The target is DhaM, the phosphotransferase subunit of the PTS-dependent dihydroxyacetone kinase from Lactococcus lactis subsp. lactis.

Target sequence: MTYGIVIVSHSPEIASGLKKLIREVAKNISLTAIGGLENGEIGTSFDRVMNAIEENEADNLLTFFDLGSARMNLDLVSEMTDKELTIFNVPLIEGAYTASALLEAGATFEAIKEQLEKMLIEK

Starting nanobody, numbered sequentially along the chain: QLQLVESGGGLVQAGGSLRLSCTASGSTKVMGWFRQGPGKEREFVAYIVVDSGSIYYADSVKGRFTISRDNAKNTLYLQMNSLKSEDTAVYYCAAVGLAKGSRIVWGKGTRVTVSS

Predicted structure:
Amino acid sequence: MTYGIVIVSHSPEIASGLKKLIREVAKNISLTAIGGLENGEIGTSFDRVMNAIEENEADNLLTFFDLGSARMNLDLVSEMTDKELTIFNVPLIEGAYTASALLEAGATFEAIKEQLEKMLIEK
Amino acid sequence: QLQLVESGGGLVQAGGSLRLSCTASGSTKVMGWFRQGPGKEREFVAYIVVDSGSIYYADSVKGRFTISRDNAKNTLYLQMNSLKSEDTAVYYCAAVGLAKGSRIVWGKGTRVTVSS
């Protein structure tokens, strides 16, 4: 079983900045981050989210998002990929950072889920 | 390897109907329809999960469009009723095959133009 992290944001800058922040504590994890439309504007694109999921080398993906339409694209992609996606309703920065740090440290998927359940929010 | 062949697009007046078809060259686990209007990102329309039969629609088409599938023919249908000018787009069939590691496959698209 291989596990990886996927970040989906409406903003290219949020996605890239969060990836840089996470890489300070999680150098070895499989991590992909995508933000914005193909033209670089604010939004999410089904095609870009699908590519981020498929380009991540892991088979089981912990996924994090900022706003509702990003969740919708993750739900769609989860039906159209062979990969196992878990979509977390947690704050994007704190959730993705915590999950990534735990994954780098060798925590089990169940232990990561337990920590993230303490952060659940309505999105 | 998996190939999708679409048909059924055309010009139709607002309020009219069209039926799109998509035949897959092999077995699929999910099939669906997406569309791309002028100057827009490609957007979801509807999909069906082949083994469970679960069906999902975009809010913009719910109640007007019906997705269905003929399992024996590996053919997906989209019945489009009460068409509006905003339904004008190139409609793409999408599918994922059963083989391990399958990626989403797209048809070449079929054009639907709704005139007022």

All structures and binding effects here are computed, and it would take experiments to confirm them.

The first variant is S54→E + S102→A. Binder S54 has no steady contact with the target, and binder S102 only grazes target D82. The predicted effect is neutral, so the starting design remains the baseline. The new glutamate finds no partner and A102 still grazes target D82, although binder R103 gains a hydrogen bond to the backbone of target E54. Both changes probably lie too far out to matter much.

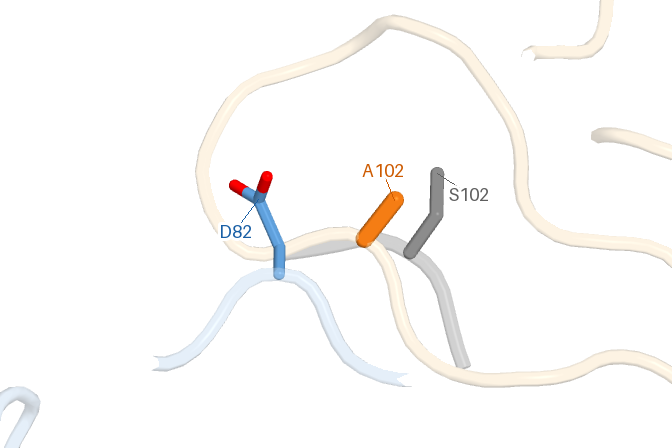
S102→A beside target D82, with the old side chain in gray, the new one in orange and the target in blue. These views use one predicted model apiece and draw its polar contacts as dashes; the text counts only contacts that most of the models share.

Next comes V96→K + K100→R. Binder V96 rests against target M80, while K100 brushes target D82. The predicted effect is positive, and this variant becomes the baseline. K96 keeps the contact with target M80, adds target T81 and forms a salt bridge with target D82, whereas R100 stays marginal. Lysine plausibly suits position 96 because its carbon chain can lie along the methionine while its charged tip reaches the aspartate, though the two changes are not separated here.

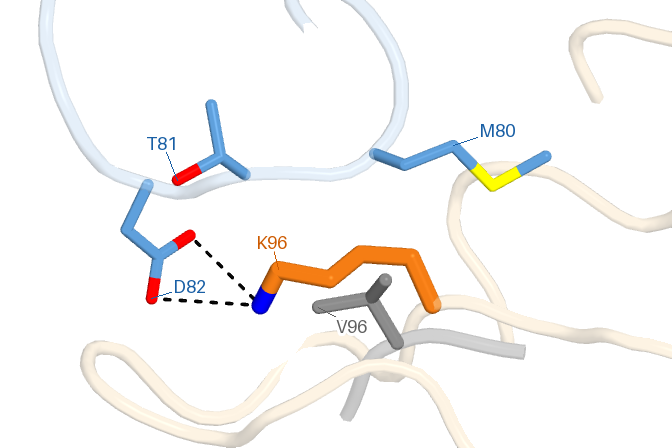
V96→K with target M80, T81 and D82.

In S54→E + K96→L, the serine has no regular partner, and the lysine touches target M80 and T81 and pairs with D82. This variant is far inferior by the score and is dropped. The binder can no longer be placed reliably on the target. Since S54→E was tolerated earlier, suspicion falls on leucine, which is branched and cannot form a salt bridge.

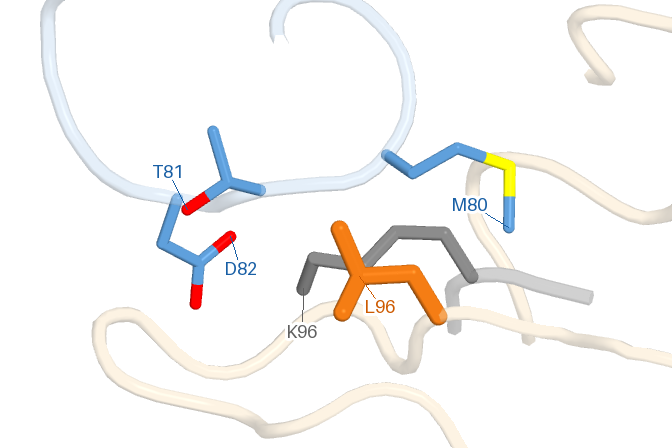
K96→L with target M80, T81 and D82.

I55→T + I104→V alters two isoleucines, the first without a lasting contact and the second lying against target M50 and M80. The score is about level, and the baseline stays. T55 remains unengaged, and V104 keeps only target M80. Elsewhere, binder V30 and V49 gain contact with target E79 and binder F44 with target M72, while binder F34 loses target M80. These gains and losses may roughly cancel.

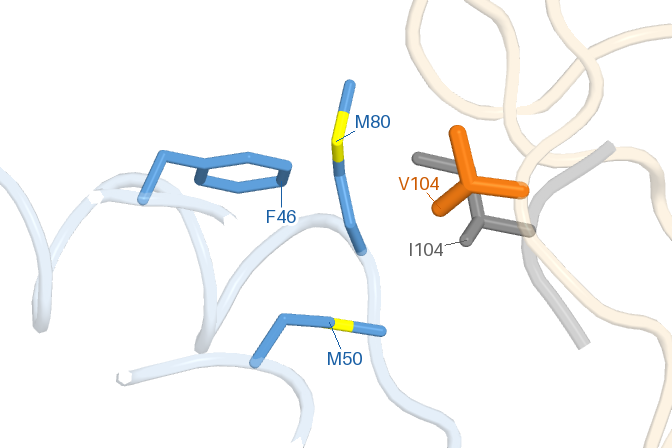
I104→V with target F46, M50 and M80.

Y47→R + K96→N replaces the tyrosine lying on target L76 and E79 and the lysine spanning target M80, T81 and D82. The predicted effect is negative, so neither change is kept. R47 forms a salt bridge with target E79 but leaves L76. N96 touches target M80 and hydrogen-bonds to the backbone of target E79 and M80. Apparently these polar contacts do not repay the lost aromatic packing and the lost bridge to target D82.

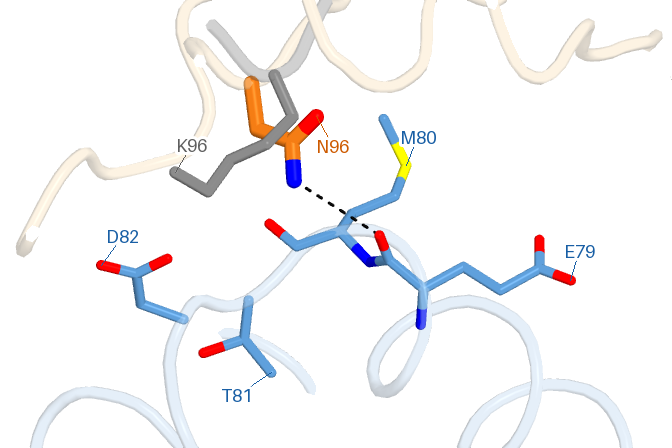
K96→N with target E79, M80, T81 and D82.

Both residues replaced in R100→N + S102→Y only skim target D82. The predicted effect is strongly negative, and the baseline holds. No dependable binding arrangement emerges. Removing a positive charge near the aspartate or crowding the loop with a ring could be responsible, but such light contacts do not explain so large a drop.

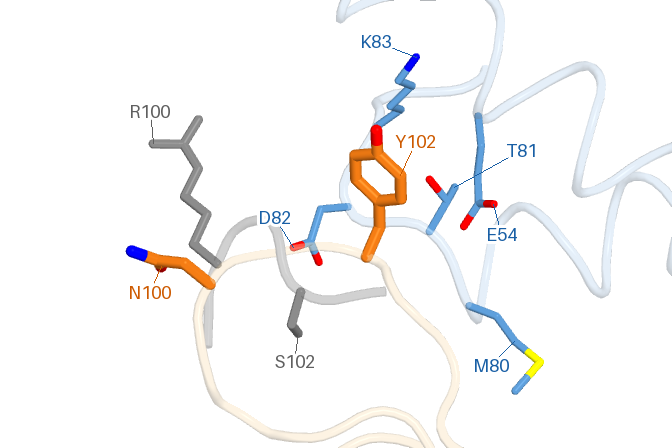
R100→N + S102→Y with target E54, M80, T81, D82 and K83.

V49→I + K96→V enlarges a valine that just reaches target E79 and restores the original residue where lysine meets target M80, T81 and D82. It is inferior by the score and is set aside. I49 still hardly meets target E79, and V96 holds only target M80. Binder Y47 gains target M80 and binder R103 bonds to the backbone of target E54, seemingly too little to replace the salt bridge. Because R100 is still present, the result points to K96 as important in the earlier gain.

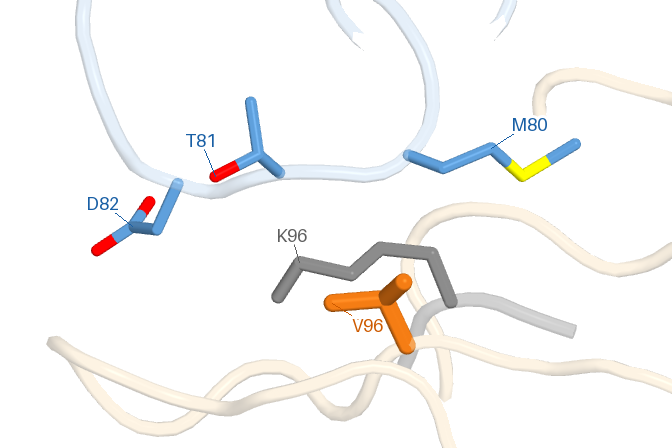
K96→V with target M80, T81 and D82.

K96→L + R103→N exchanges the same lysine, the partner of target D82, along with an arginine resting on target E54. By the score it is far inferior, and it is discarded. The prediction cannot settle on a placement for the binder. This echoes the earlier leucine variant, although a contribution from position 103 cannot be excluded.

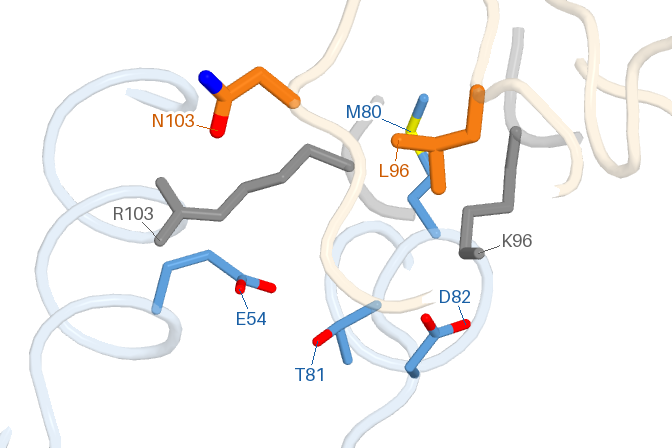
K96→L + R103→N with target E54, M80, T81 and D82.

In K96→G + I104→V, both old residues touch target M80, with the lysine also reaching target T81 and D82 and the isoleucine target M50. A large negative effect is predicted, leaving the baseline in place. The modelled complex is too uncertain to assign contacts. I104→V was tolerated before, so the likelier cause is glycine, which removes the side chain and loosens the backbone.

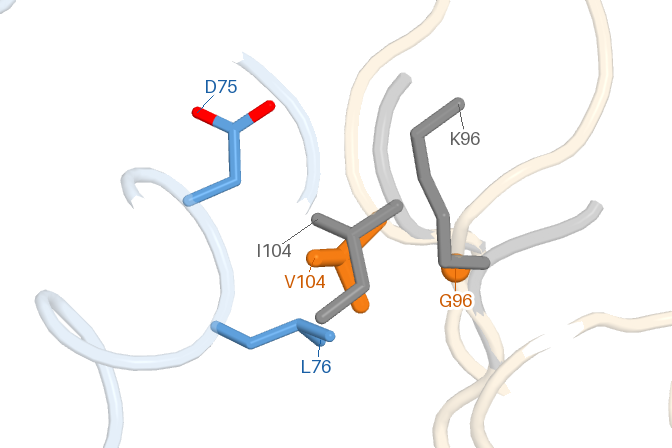
K96→G + I104→V near target D75 and L76, with the old binder laid onto the new pose.

V49→I + S54→E combines a position at the fringe of target E79 with one that has no steady partner. The predicted effect is slightly positive, and both changes join the baseline. I49 now packs against target E79, as does binder V30, while binder E54 stays free. The extra carbon may fill a little space along the glutamate's stem. It did not do so alongside V96, so the fit seems to depend on its surroundings.

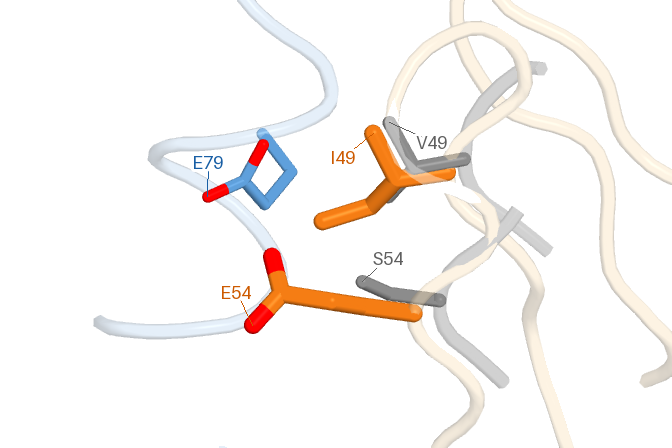
V49→I + S54→E with target E79.

D51→E + G101→R changes an aspartate with no stable contact and a glycine whose backbone hydrogen-bonds to target D82. The variant is inferior by the score and is not carried forward. E51 stays unengaged and R101 preserves the backbone bond. Binder K29 gains a salt bridge with target D82, but binder K96 loses target T81 and binder E41 stops packing against target E38. The loop may prefer glycine's flexibility, though the contacts give no clear explanation.

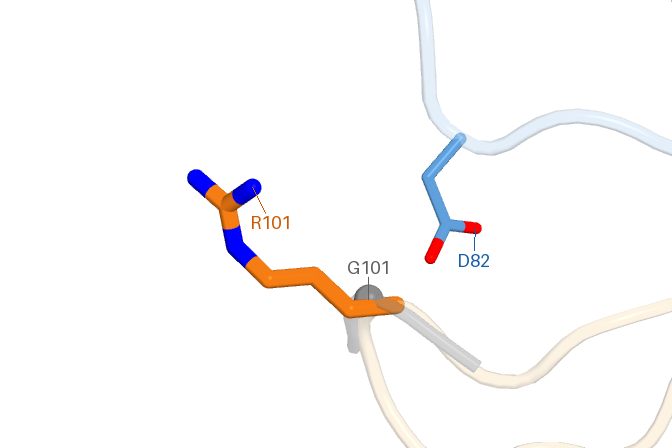
G101→R with target D82.

With K96→I + R103→N, the outgoing lysine contacts target M80, T81 and D82, and the arginine now only brushes target E54. The predicted effect is strongly negative, and the baseline stands. There is no trustworthy placement to inspect. Isoleucine, like leucine, offers the aspartate no charge. Lost charge is probably only part of the reason, since valine and asparagine at 96 both allowed a defined complex.

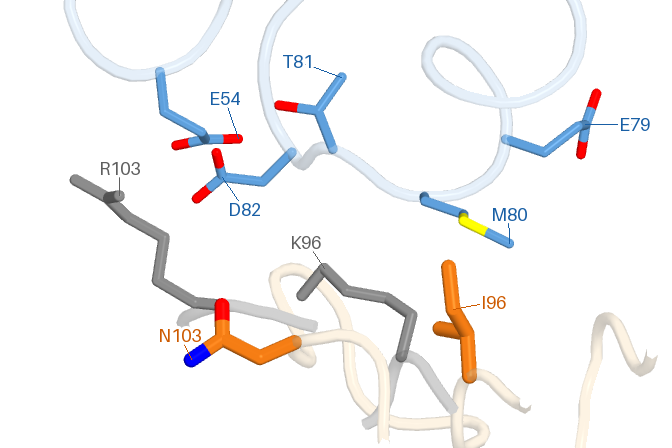
K96→I + R103→N with target E54, E79, M80, T81 and D82.

Y47→V + R103→H swaps the ring lying on target L76 and E79 and the arginine at the edge of target E54. Its predicted effect is negative, so it is dropped. V47 touches target L76 and M80, and H103 has no steady partner. Binder Y56 gains target L76, but binder V30 loses target E79, binder F34 loses target L76, and binder E41 loses its hydrogen bond to target S45. Binder E54 also comes near the like charge of target E79. The smaller side chain at 47 may let the whole face shift unfavorably.

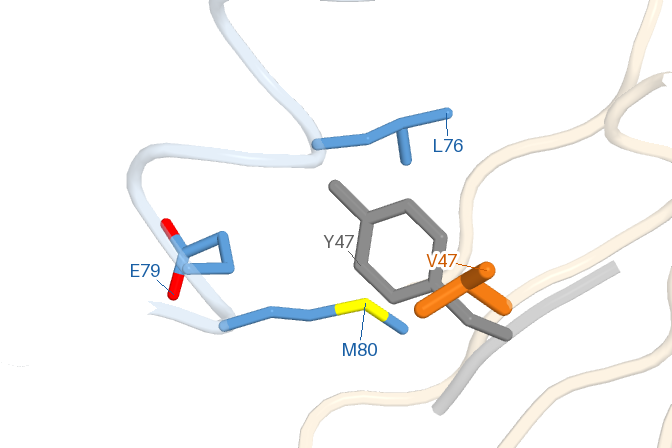
Y47→V with target L76, E79 and M80.

R100→E + G101→N involves two neighbors of target D82, one touching it lightly and the other bonding through the backbone. This pair is far inferior by the score and is rejected. The binder's position becomes uncertain. A glutamate near the aspartate could repel it, and replacing glycine could strain the loop.

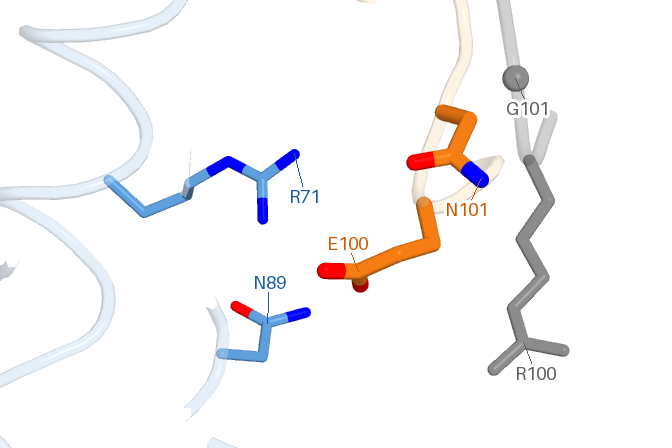
R100→E + G101→N near target R71 and N89, with the old binder laid onto the new pose.

In R103→S + I104→Q, the arginine grazes target E54, while the isoleucine in this baseline sits against target F46, M50 and M80. The predicted effect is large and negative, so the baseline is unchanged. No reliable complex is found. A likely reason is the cost of burying a polar amide among three hydrophobic side chains, though the serine's share is unknown.

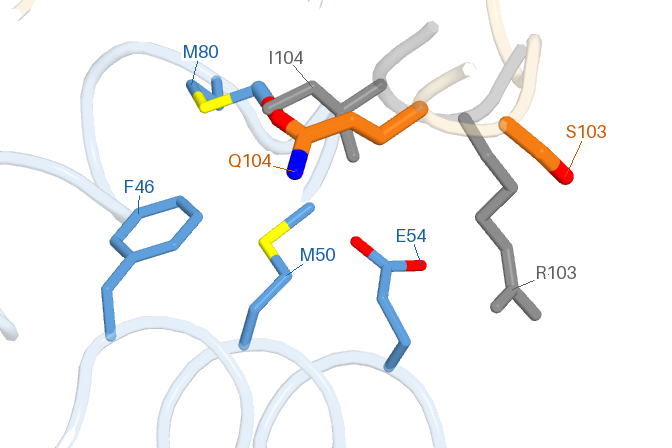
R103→S + I104→Q with target F46, M50, E54 and M80.

I49→V + I104→V shortens one isoleucine on target E79 and another on target F46, M50 and M80. The result is inferior by the score, and both isoleucines stay. V49 scarcely reaches target E79, V104 retains only target M80, and binder K96 loses target T81. Unlike the earlier I104→V variant, this one gains no compensating contacts, which may explain the different outcome.

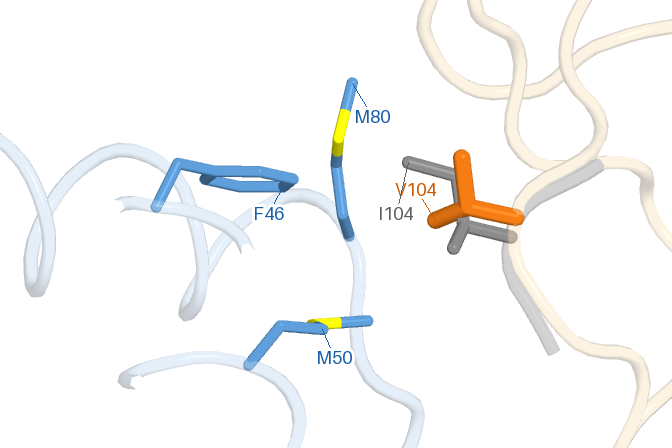
I104→V with target F46, M50 and M80.

Y47→L + I49→R changes two residues that lie against target E79, the tyrosine also covering target L76. A negative effect is predicted, and the baseline remains. L47 moves to target M80, and salt bridges form from binder R49 to target E79 and from binder K29 to target D82. Binder K96 shifts its packing from target M80 to D82, while binder V30 and F34 lose target E79 and L76 respectively. Added charge pairs seem a poor exchange for the original packing.

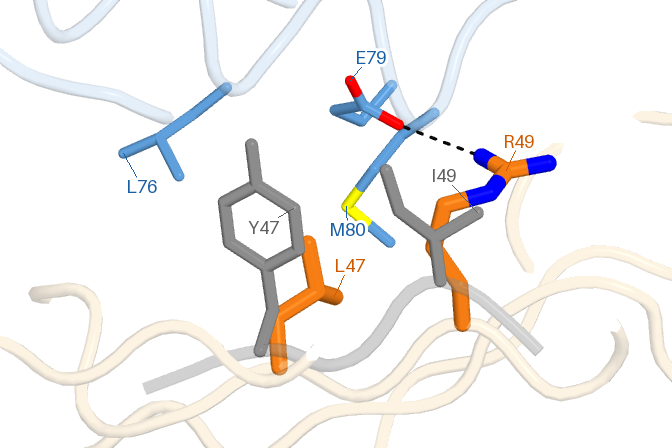
Y47→L + I49→R with target L76, E79 and M80.

S102→K + R103→N acts on residues in glancing contact with target D82 and E54 respectively. The predicted effect is negligible, and the baseline is kept. K102 remains marginal and N103 has no steady contact. Binder R100 settles against target D82 as binder K96 loses target T81. The tolerance of N103 here suggests that position 96 drove the large drops in the earlier variants containing it.

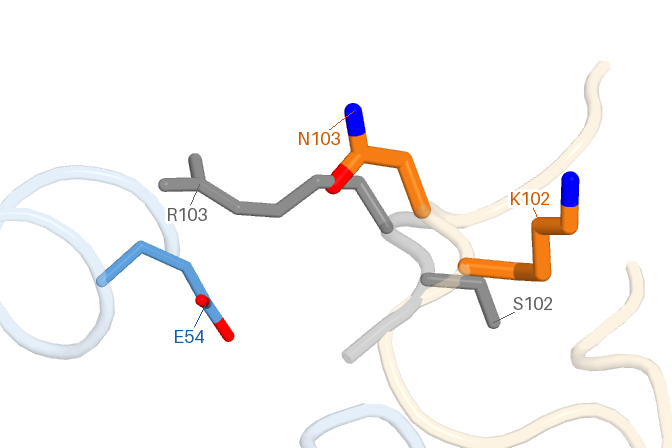
S102→K + R103→N with target E54.

In K29→R + R103→G, the lysine has no steady partner in the baseline, and the arginine just skims target E54. This variant is superior by the score and becomes the baseline. R29 forms both a salt bridge with target E79 and a hydrogen bond to its backbone. G103 makes no lasting contact, binder Y47 loses target E79, and binder K96 loses target T81. Arginine's broad charged head can serve two acceptors at once, a plausible source of the gain, though glycine may also help the loop.

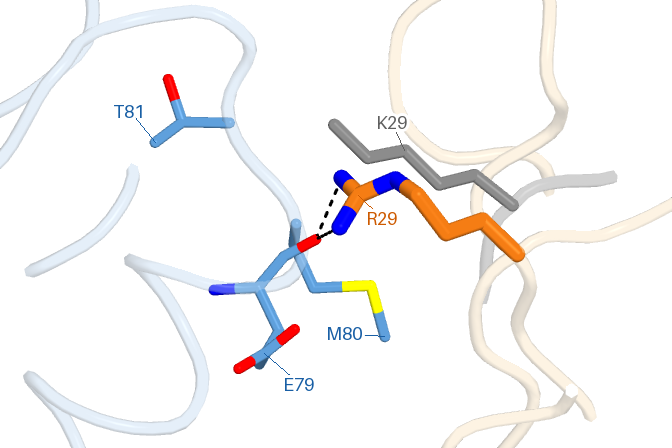
K29→R with target E79, M80 and T81.

The best design overall carries K29→R + V49→I + S54→E + V96→K + K100→R + R103→G. It is far superior to the start by the score, and its interface is predicted with moderate confidence.

Final sequence: QLQLVESGGGLVQAGGSLRLSCTASGSTRVMGWFRQGPGKEREFVAYIIVDSGEIYYADSVKGRFTISRDNAKNTLYLQMNSLKSEDTAVYYCAAKGLARGSGIVWGKGTRVTVSS

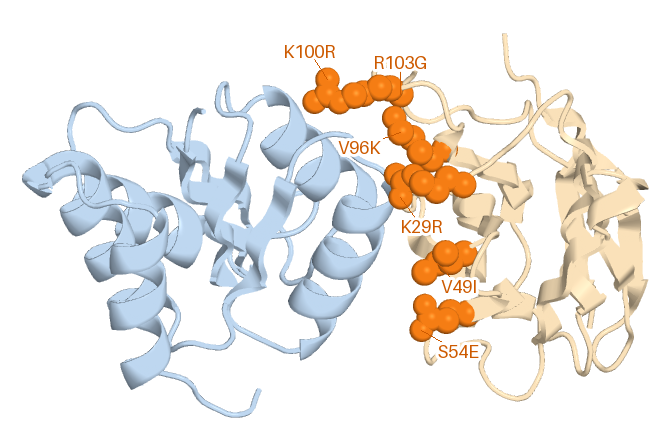
The whole final complex, with the target in pale blue, the binder in pale orange and the side chains that differ from the start as orange spheres.

The predictions favor a binder that covers the hydrophobic helical surface formed by target F46, M50, M72, L76 and M80. Binder V30, F34, F44, Y47, I104 and W106 provide that cover. Of these only 47 and 104 were varied, and the favored designs keep an aromatic ring at the first and a full-sized hydrophobic side chain at the second. Isoleucine at 49 appears to add a little packing against target E79.

Around that surface, the predictions favor well-placed positive charges. Lysine at 96 has the strongest support, lying along target M80 and pairing with target D82. Arginine at 29 engages target E79, while a basic residue at 100 and glycine at 101 suit the loop beside target D82. Binder R42 pairs with target D47 and binder E41 bonds to target S45, though neither was varied. Binder positions 54, 55 and 103 appear more forgiving.

The changes to avoid, as far as paired changes can show, are an uncharged residue at 96, a polar one at 104, loss of the positive charge at 100, a larger residue at 101, a bulky ring at 102, and giving up Y47 in exchange for another salt bridge.